# Mutating an antibody Fv against a Propionibacteriaceae HIT family protein

The starting design is an antibody Fv modelled against a HIT family protein from Propionibacteriaceae, which it meets with all three VH loops and two VL loops. Every structure and binding effect described here is a computational prediction, not a measurement.

Target: MSCVFCSIAEGGIPADVVARDQTGLAFLDLHPKQPGHTLVIPREHVRDLGDGAAAFARIAPLVTSTVARLKAKLGASGIKLVVNSGAEAGQEVFHLHVHLVPFYGQSEKPADREAVVGLLCGDA

Starting design: VH: EVQLVESGPALVKPTQTLTLTCSFSGFSVTSRYFFLSWIRQPPGKALEWLALIGYYYNSDYITYSSSLKTRLTISKDTSKSQVVLTMTNMDPVDTATYYCARLLILFIAPSFYFDLWGRGTLVTVSS VL: QPVLTQPPSASGTPGQRVTISCSGSSSNIGRSGVSWYQQVPGTAPKLLIYGNNNRPSGVPDRFSGSKSATSASLAISGLQSEDEADYYCAAVDLTSGIISVFGGGTKLTVL

Predicted complex (target, then binder):
């Protein structure tokens, strides 16, 4: 069954991938709230946090390693995690996703998306 | 300030290869979410999507219309800010206005839309 | 045959509300949303609605969009003579990547 995030996980839609493993994929949001705003999804299509408790548990290592990568590579001092579960909470894509929103405090933010991609998305 | 301009021959003979160029300014083909498509419209008929090219994670992303993919090649020349479409074995039914258009993507609300279109270039295929 | 289905024509008188339908599938409208384009004869298409119901700057608020599971509708309220044009819906079919699909177009006549 195809959804936008399923298609990203399968490689059918290009995304700037920050990290991946066999359970999930972390990629940059196209309209970031802060430089480095990342989405982490399970590869399995589960609707939301309630339906996706097992999948959420399986991607937790990817979430925490991605948080560490954002802090190390971008110089973020804090990362906010947000899961909007259900339409009333603002969920618009019904494939479980965890927002990772970086905060920099007094540190200098990456200047633009190209800088973020250069720091996070590969050296090749 | 962002613009797309199509160029190519106005007349092509049957069996020849058509080469169309889309020249653009105000954005870069090295932007990771920059996509360009070719779309054609035969006189008095509907729009038909042909191909898409973009830049994605240090490689090109390319898709083609399934019915025409054996005849189409899309490429980019980053040094000239151009995208090039070739279409082999032209036939009178391929007479159309050919448009270059930019596709934008939003993941969260998901939407895919052509926000910028060139004026189009008419290609007539005739003996 | 266009992948998305639109009525070939529609008509209304000035001041009326007209709707134009667009039928697709779960692999296109159901996943990617819909966009609408206005084409005045002899000109390039122009973006009218994106993301089902959003208007870009410069499009009057009498143009609106809506979507159900696999179909969409464009509504034009307060119809004006300059609204006479062709209207196309578009989506992306996500079966094999980013593959854009268009409706066959609807010729709107203002009587």
């Amino acid at each position: 069954m195809s959804c936008v995030f399923c298609s990203i996980a399968e490689g059918g839609i290009p995304a700037d991938v920050v990290a991946r493993d066999q359970t999930g994929l972390a990629f940059l949001d196209l309209h970031p709230k802060q430089p480095g705003h990342t989405l982490v999804i399970p590869r399995e299509h589960v609707r939301d946090l309630g339906d996706g408790a097992a999948a959420f548990a399986r991607i937790a290592p990817l979430v925490t390693s991605t948080v560490a990568r954002l802090k190390a590579k971008l110089g973020a001092s804090g990362i906010k995690l947000v899961v909007n579960s259900g339409a009333e909470a603002g969920q618009e894509v019904f494939h479980l996703h965890v927002h990772l929103v970086p905060f920099y405090g007094q540190s200098e933010k990456p200047a633009d998306r190209e800088a973020v991609v250069g720091l996070l998305c590969g050296d090749a | 300030e962002v613009q797309l301009v199509e160029s190519g021959p106005a007349l092509v003979k049957p069996t020849q290869t058509l080469t169309l160029t889309c020249s653009f300014s105000g954005f870069s083909v090295t932007s990771r979410y920059f996509f360009l498509s070719w779309i054609r419209q035969p006189p008095g008929k509907a729009l038909e999507w042909l191909a898409l090219i973009g830049y994605y994670y240090n490689s090109d992303y390319i898709t083609y219309s399934s019915s025409l993919k054996t005849r189409l090649t899309i490429s980019k020349d980053t040094s000239k800010s151009q995208v090039v479409l070739t279409m082999t074995n032209m036939d009178p039914v391929d007479t159309a206005t050919y448009y270059c258009a930019r596709l934008l993507i939003l993941f969260i609300a998901p939407s895919f839309y052509f926000d910028l279109w060139g004026r189009g270039t008419l290609v007539t295929v005739s003996s | 045959q266009p992948v998305l289905t639109q009525p070939p024509s529609a008509s209304g008188t000035p001041g009326q509300r007209v709707t134009i339908s667009c039928s697709g599938s779960s692999s296109n409208i159901g996943r990617s949303g819909v966009s609408w384009y206005q084409q005045v004869p002899g000109t390039a298409p122009k973006l009218l609605i994106y993301g089902n119901n959003n208007r870009p700057s410069g499009v009057p608020d009498r143009f609106s969009g809506s979507k159900s599971a696999t179909s969409a509708s464009l509504a034009i309220s307060g119809l004006q003579s300059e609204d006479e044009a062709d209207y196309y819906c578009a989506a992306v079919d996500l079966t094999s990547g980013i593959i854009s699909v268009f409706g066959g177009g609807t010729k709107l006549t203002v009587l």

Numbering is sequential along each chain. Binder residues are labelled VH or VL, and unlabelled residues belong to the target.

CDR-H3 covers a largely hydrophobic patch. VH Phe107 sits among Phe5, Ile8, Phe27 and Leu30, while VH Ile105, VH Leu106 and VH Ile108 meet Leu30, His31 and Leu39, respectively. VH Pro110 and VH Phe112 rest on Val4. Aromatic residues of CDR-H1 and CDR-H2 surround Pro14, and VL reaches Ile13 and the target's N-terminus.

## VH Y55D

VH Tyr55, in CDR-H2, has no persistent target contact. Against the starting design, the predicted binding outcome for aspartate is a loss. The design cannot be placed reliably on the target, so contacts offer no explanation.

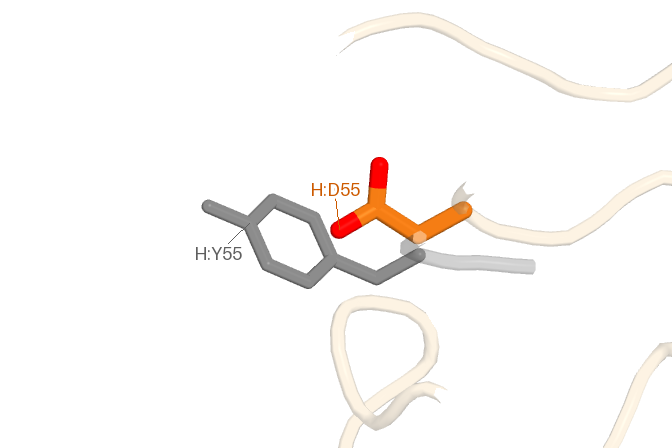
VH Y55D, with no target residue near enough to draw; close-ups show old side chains in gray, new ones in orange and target residues in blue. Only one of the repeated predictions is pictured each time, with dashes for its possible hydrogen bonds; only those that persist from model to model count as bonds in the text.

## VH L104Y

VH Leu104, in CDR-H3, also lacks a steady contact. Applied to the starting design, tyrosine strongly disfavors predicted binding. No dependable pose emerges; the larger ring may disturb the loop's shape.

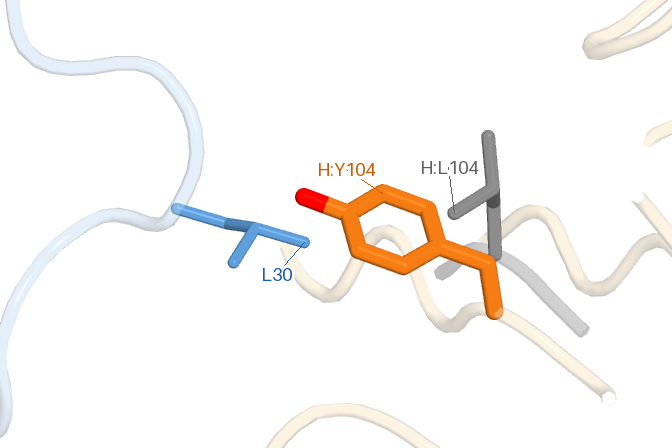
VH L104Y beside target Leu30.

## VH I105V

VH Ile105 lies against Leu30, and valine shortens it by one carbon. The computed verdict is strongly detrimental. With the pose uncertain, it is unclear why so small a change costs so much.

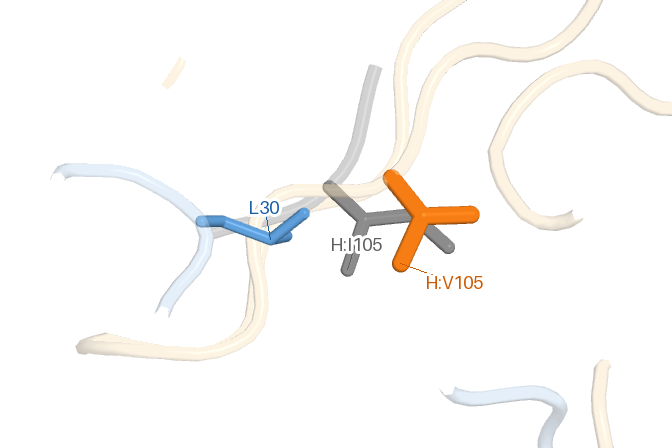
VH I105V with target Leu30.

## VH Y33F, Y61V and I108Y

VH Tyr33 hydrogen-bonds to the Pro14 backbone and touches Pro14, Leu30 and Arg113. VH Tyr61 bonds to the Gly12 backbone and touches Pro14, while VH Ile108 meets Leu39. The predicted outcome is a large loss, without a reliable pose. Removing both hydroxyls or crowding Leu39 could be responsible.

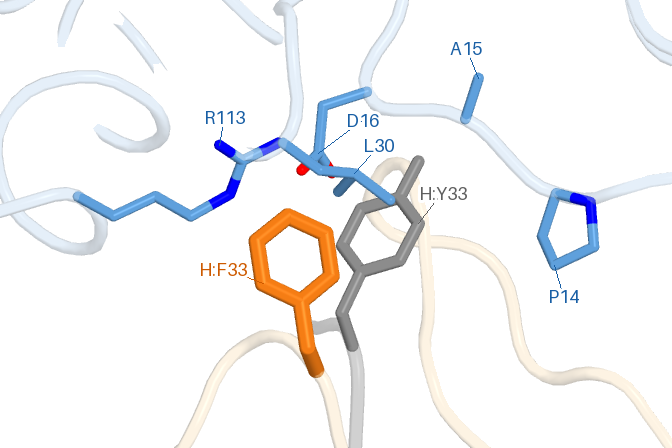
VH Y33F, superimposed on the earlier pose, with target Pro14, Ala15, Asp16, Leu30 and Arg113.

## VH Y56R and Y57L, VL L94G

VH Tyr56 contacts Pro14 and Ala15, VH Tyr57 grazes Ala15 through Val17, and VL Leu94 touches Val4 and Ile13. Together, the mutations disfavor modelled binding. Placement becomes uncertain, perhaps because both chains give up packing surface. The starting design remains the current lead.

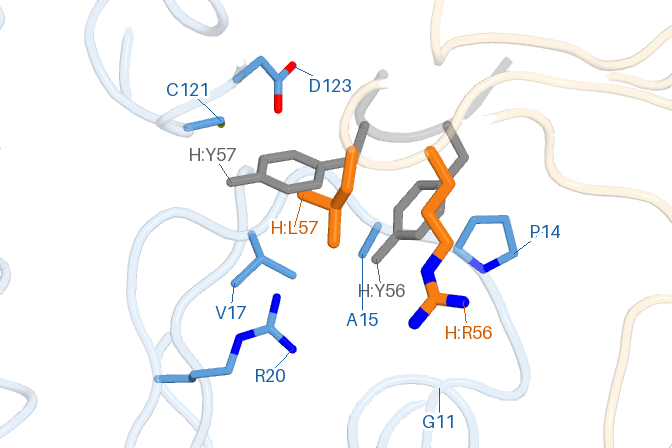
VH Y56R and Y57L near target Pro14, Ala15 and Val17.

## VL R31A

VL Arg31, in CDR-L1, lies against Met1 and Ser2 and hydrogen-bonds to the Ser2 backbone. The computed verdict on alanine is strongly beneficial, and this design becomes the current lead.

VL Ala31 keeps only the packing against Ser2. Elsewhere, VH Tyr61 gains contact with Gly12, and VH Phe112 with Ile13. A long, charged side chain at the target's N-terminus may hinder the Fv's seating more than its hydrogen bond helps.

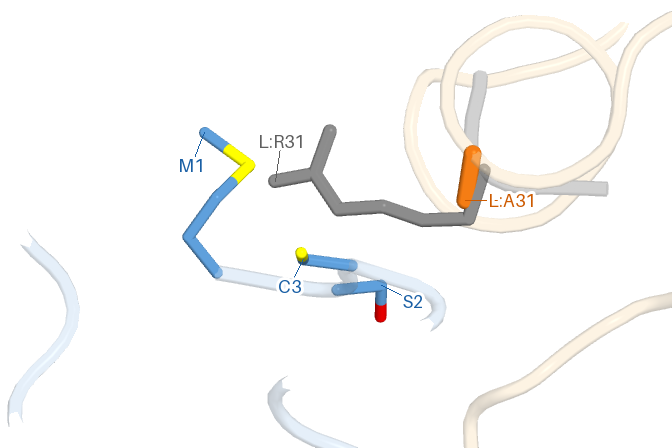
VL R31A with target Met1, Ser2 and Cys3.

## VH Y33F, P110Y and F112Y

In the current lead, VH Tyr33 only brushes Arg113, VH Pro110 contacts Val4 and Val93, and VH Phe112 contacts Val4 and Ile13. The predicted binding outcome is a large loss.

VH Phe33 meets Leu30 and Arg113, and VH Tyr110 adds Phe5 and Leu30, but VH Tyr112 scarcely reaches its partners. The pose shifts: VH Phe107 leaves Ile8 and Phe27 for His31, which VH Leu106 loses. Added bulk may be displacing the central phenylalanine from its hydrophobic site.

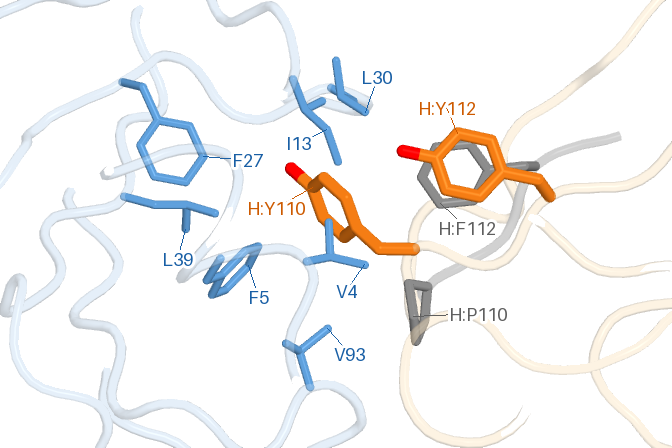
VH P110Y and F112Y among target Val4, Phe5, Ile13, Leu30 and Val93.

## VH Y33I, I105V and F107L

VH Tyr33 skims Arg113, VH Ile105 touches Leu30, and VH Phe107 contacts Ile8, Phe27 and Leu30. Applied to the current lead, these mutations disfavor predicted binding.

VH Ile33 reaches Leu30 and Arg113, VH Val105 keeps Leu30 and adds a backbone hydrogen bond to His31, and VH Leu107 retains the ring's partners. The contacts do not explain the loss, although leucine may fill the site less fully.

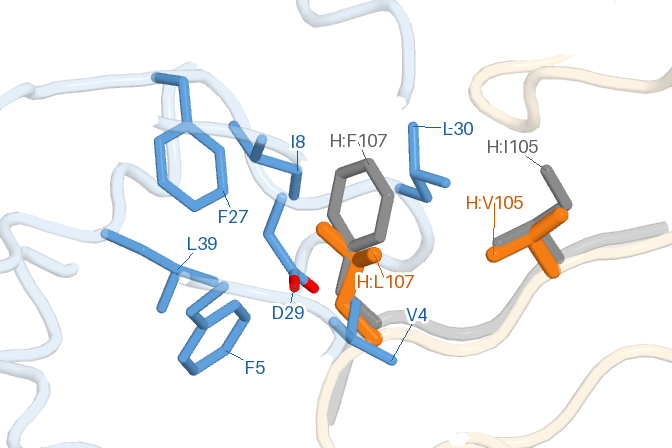
VH F107L and I105V with target Phe5, Ile8, Phe27 and Leu30.

## VL L94V and I98S

In CDR-L3, VL Leu94 touches Val4 and Ile13, and VL Ile98 also meets Ile13. The modelled verdict is strongly detrimental. No trustworthy pose results; a shorter side chain and a polar one probably cover these aliphatic residues poorly.

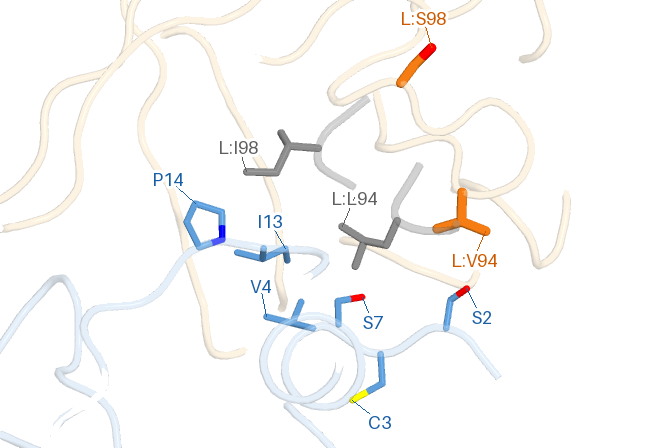
VL L94V and I98S, superimposed on the earlier pose, near target Val4 and Ile13.

## VH S31D and I108T

VH Ser31, in CDR-H1, has no stable contact, while VH Ile108 rests against the strand residues Leu39 and His99. The predicted outcome is a gain, and both mutations join the current lead.

VH Asp31 still has no steady partner. VH Thr108 keeps Leu39 but not His99, and VH Phe107 now also reaches Leu39. A smaller, more polar residue may fit better beside the histidine, though its effect cannot be separated from the aspartate's.

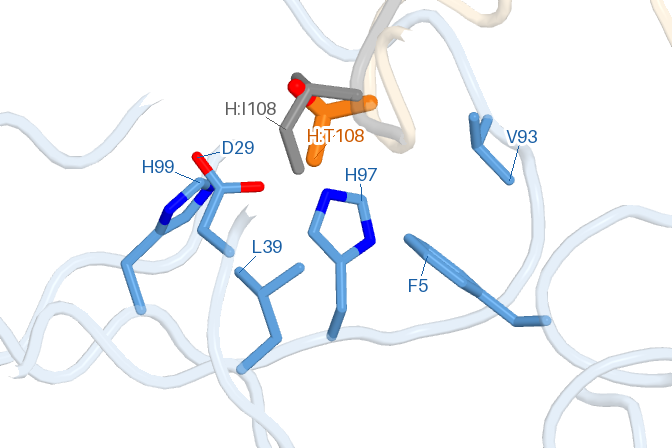
VH I108T with target Leu39, His97 and His99.

## VH Y57R, L106K and P110A

VH Tyr57 now touches and hydrogen-bonds to Asp16, VH Leu106 meets His31, and VH Pro110 contacts Val4 and Val93. Applied to the current lead, the combination favors computed binding and is carried forward.

VH Arg57 only grazes Asp16 and Cys121, VH Lys106 keeps His31, and VH Ala110 keeps Val4. VH Ile105 gains a backbone hydrogen bond to His31, while VH Phe107 loses Leu39. Replacing proline may let CDR-H3 settle differently, but no single mutation can be credited.

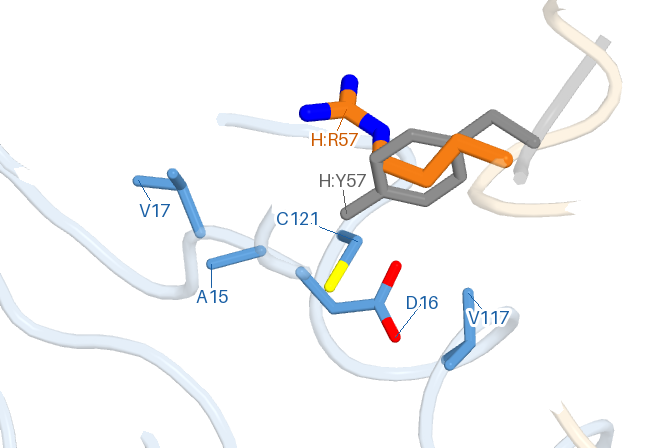
VH Y57R near target Asp16 and Cys121.

## VH I105V in the current lead

VH Ile105 touches Leu30 and bonds through its backbone to His31. The predicted outcome for valine is a wash, so isoleucine stays. VH Val105 keeps Leu30 without the hydrogen bond, and VH Thr30 picks up Asp112. The earlier penalty for this mutation apparently depends on the surrounding sequence.

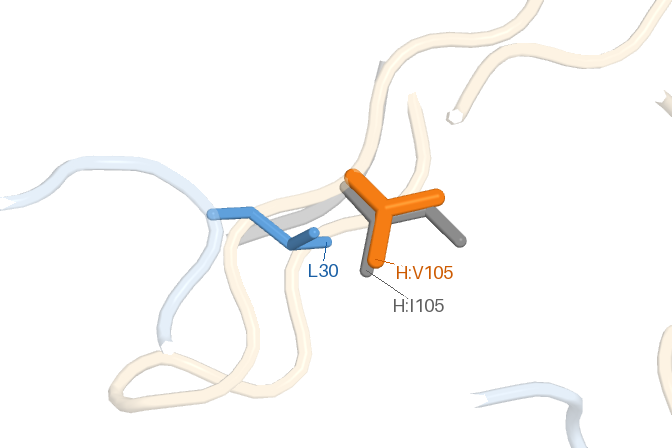
VH I105V next to target Leu30.

## VH A109S

VH Ala109 lightly touches the loop residues Glu92 and Val93. The computed verdict on serine is inconsequential, and the current lead is unchanged. VH Ser109 rests against Glu92, but its hydroxyl appears to add little.

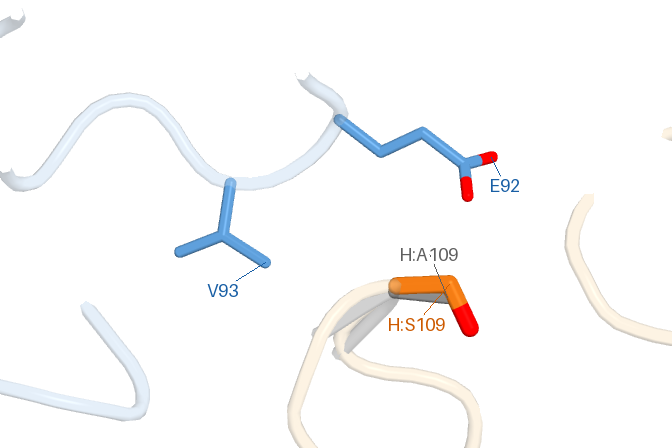
VH A109S with target Glu92 and Val93.

## VH L36V and I105V, VL S96G

Of these positions, only VH Ile105 steadily engages the target, at Leu30 and His31. Applied to the current lead, the mutations strongly disfavor predicted binding.

VH Val105 preserves both interactions and the other two positions stay unengaged, but VH Ala110 loses Val4. Since VH I105V alone is neutral in this background, the other mutations, or the combination, may weaken loop support.

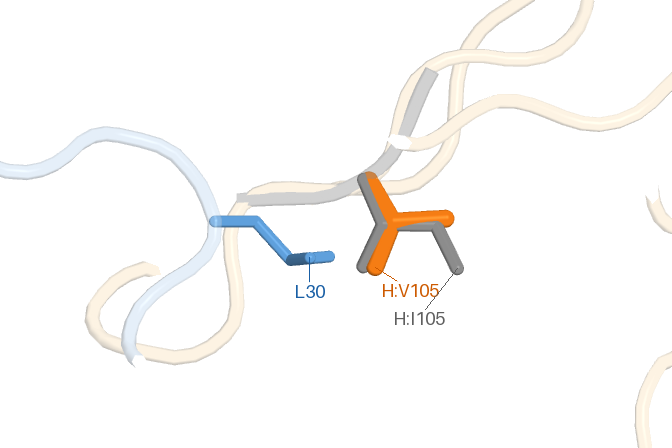
VH I105V alongside target Leu30.

## VH Y113G, VL A31G and G97D

VH Tyr113 has no lasting contact, VL Ala31 touches Ser2, and VL Gly97 brushes Gly12. The modelled outcome is a large loss.

Neither new glycine holds a contact, and VL Asp97 still just brushes Gly12. VH Phe112 loses Val4, while VL Leu94 loses Cys3 and Val4. Adding and removing glycines may reshape the loops around this part of the target.

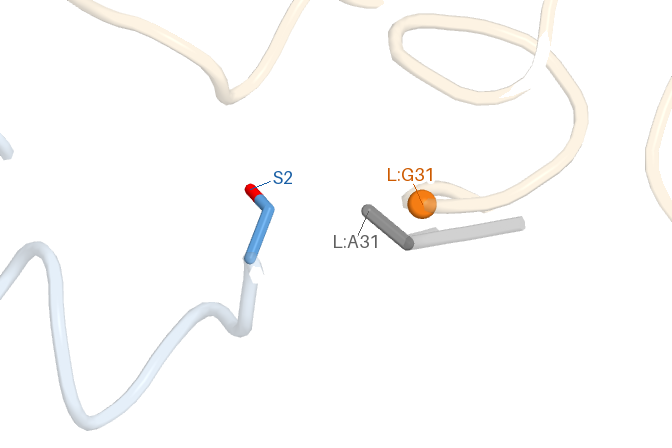
VL A31G with target Ser2.

## VH T30V, VL S27R and L94R

VH Thr30 grazes Glu114, VL Ser27 grazes Ser2, and VL Leu94 lies against Cys3 and Val4. The predicted verdict is detrimental.

VH Val30 meets Asp112, and VH Arg32 gains a salt bridge with Glu114. VL Arg27 finds no steady partner, and VL Arg94 keeps only Val4. Placing charge against that nonpolar surface may outweigh the new contacts.

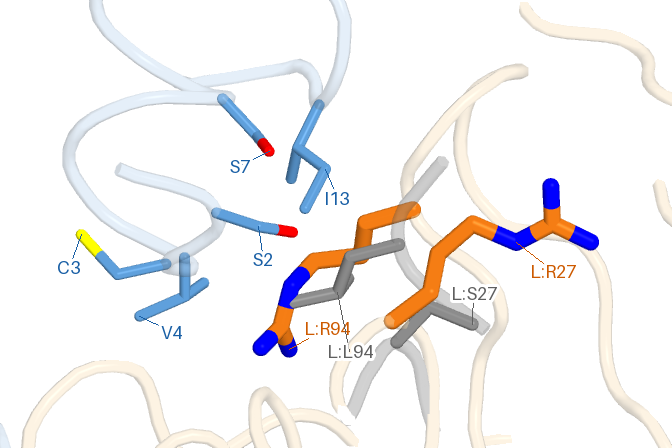
VL L94R and S27R near target Ser2, Cys3 and Val4.

## The final design and what the target favors

The best design carries VL R31A with VH S31D, Y57R, L106K, I108T and P110A. Its predicted binding is far better than the starting design's, and its interface is modelled with confidence.

Final design: VH: EVQLVESGPALVKPTQTLTLTCSFSGFSVTDRYFFLSWIRQPPGKALEWLALIGYYRNSDYITYSSSLKTRLTISKDTSKSQVVLTMTNMDPVDTATYYCARLLIKFTAASFYFDLWGRGTLVTVSS VL: QPVLTQPPSASGTPGQRVTISCSGSSSNIGASGVSWYQQVPGTAPKLLIYGNNNRPSGVPDRFSGSKSATSASLAISGLQSEDEADYYCAAVDLTSGIISVFGGGTKLTVL

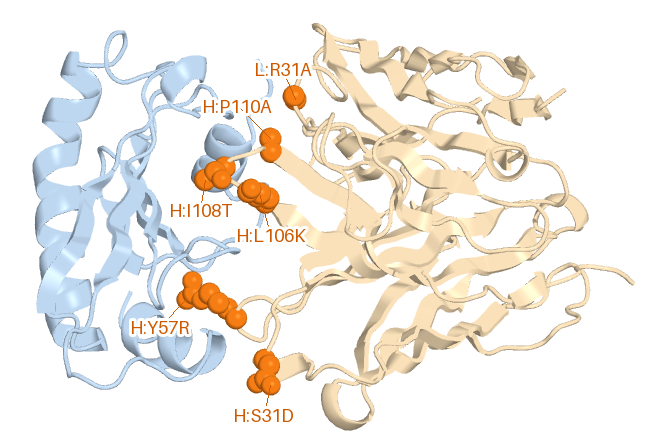
The final complex, with the target pale blue, the binder pale orange and side chains that differ from the start as orange spheres.

The predictions favor a hydrophobic center, with aromatic VH Phe107 against Phe5, Ile8, Phe27 and Leu30. An aliphatic residue at VH 105 and the ring of VH Tyr33 also cover Leu30. Aromatic VH Phe35, VH Tyr56 and VH Tyr61 surround Pro14, the last bonding to the Gly12 backbone. Nonpolar VH Phe112, VL Leu94 and VL Ile98 cover Val4 and Ile13.

Around this center, the predictions favor small side chains: most clearly alanine at VL 31 and, on the evidence of combined mutations only, threonine at VH 108 and alanine at VH 110. Lysine is accommodated at VH 106. They disfavor VH Y55D and L104Y, although neither original residue steadily touches the target. They also disfavor combinations that put tyrosine at VH 108 or 110, shrink or charge VL Leu94, or introduce glycines into the loops.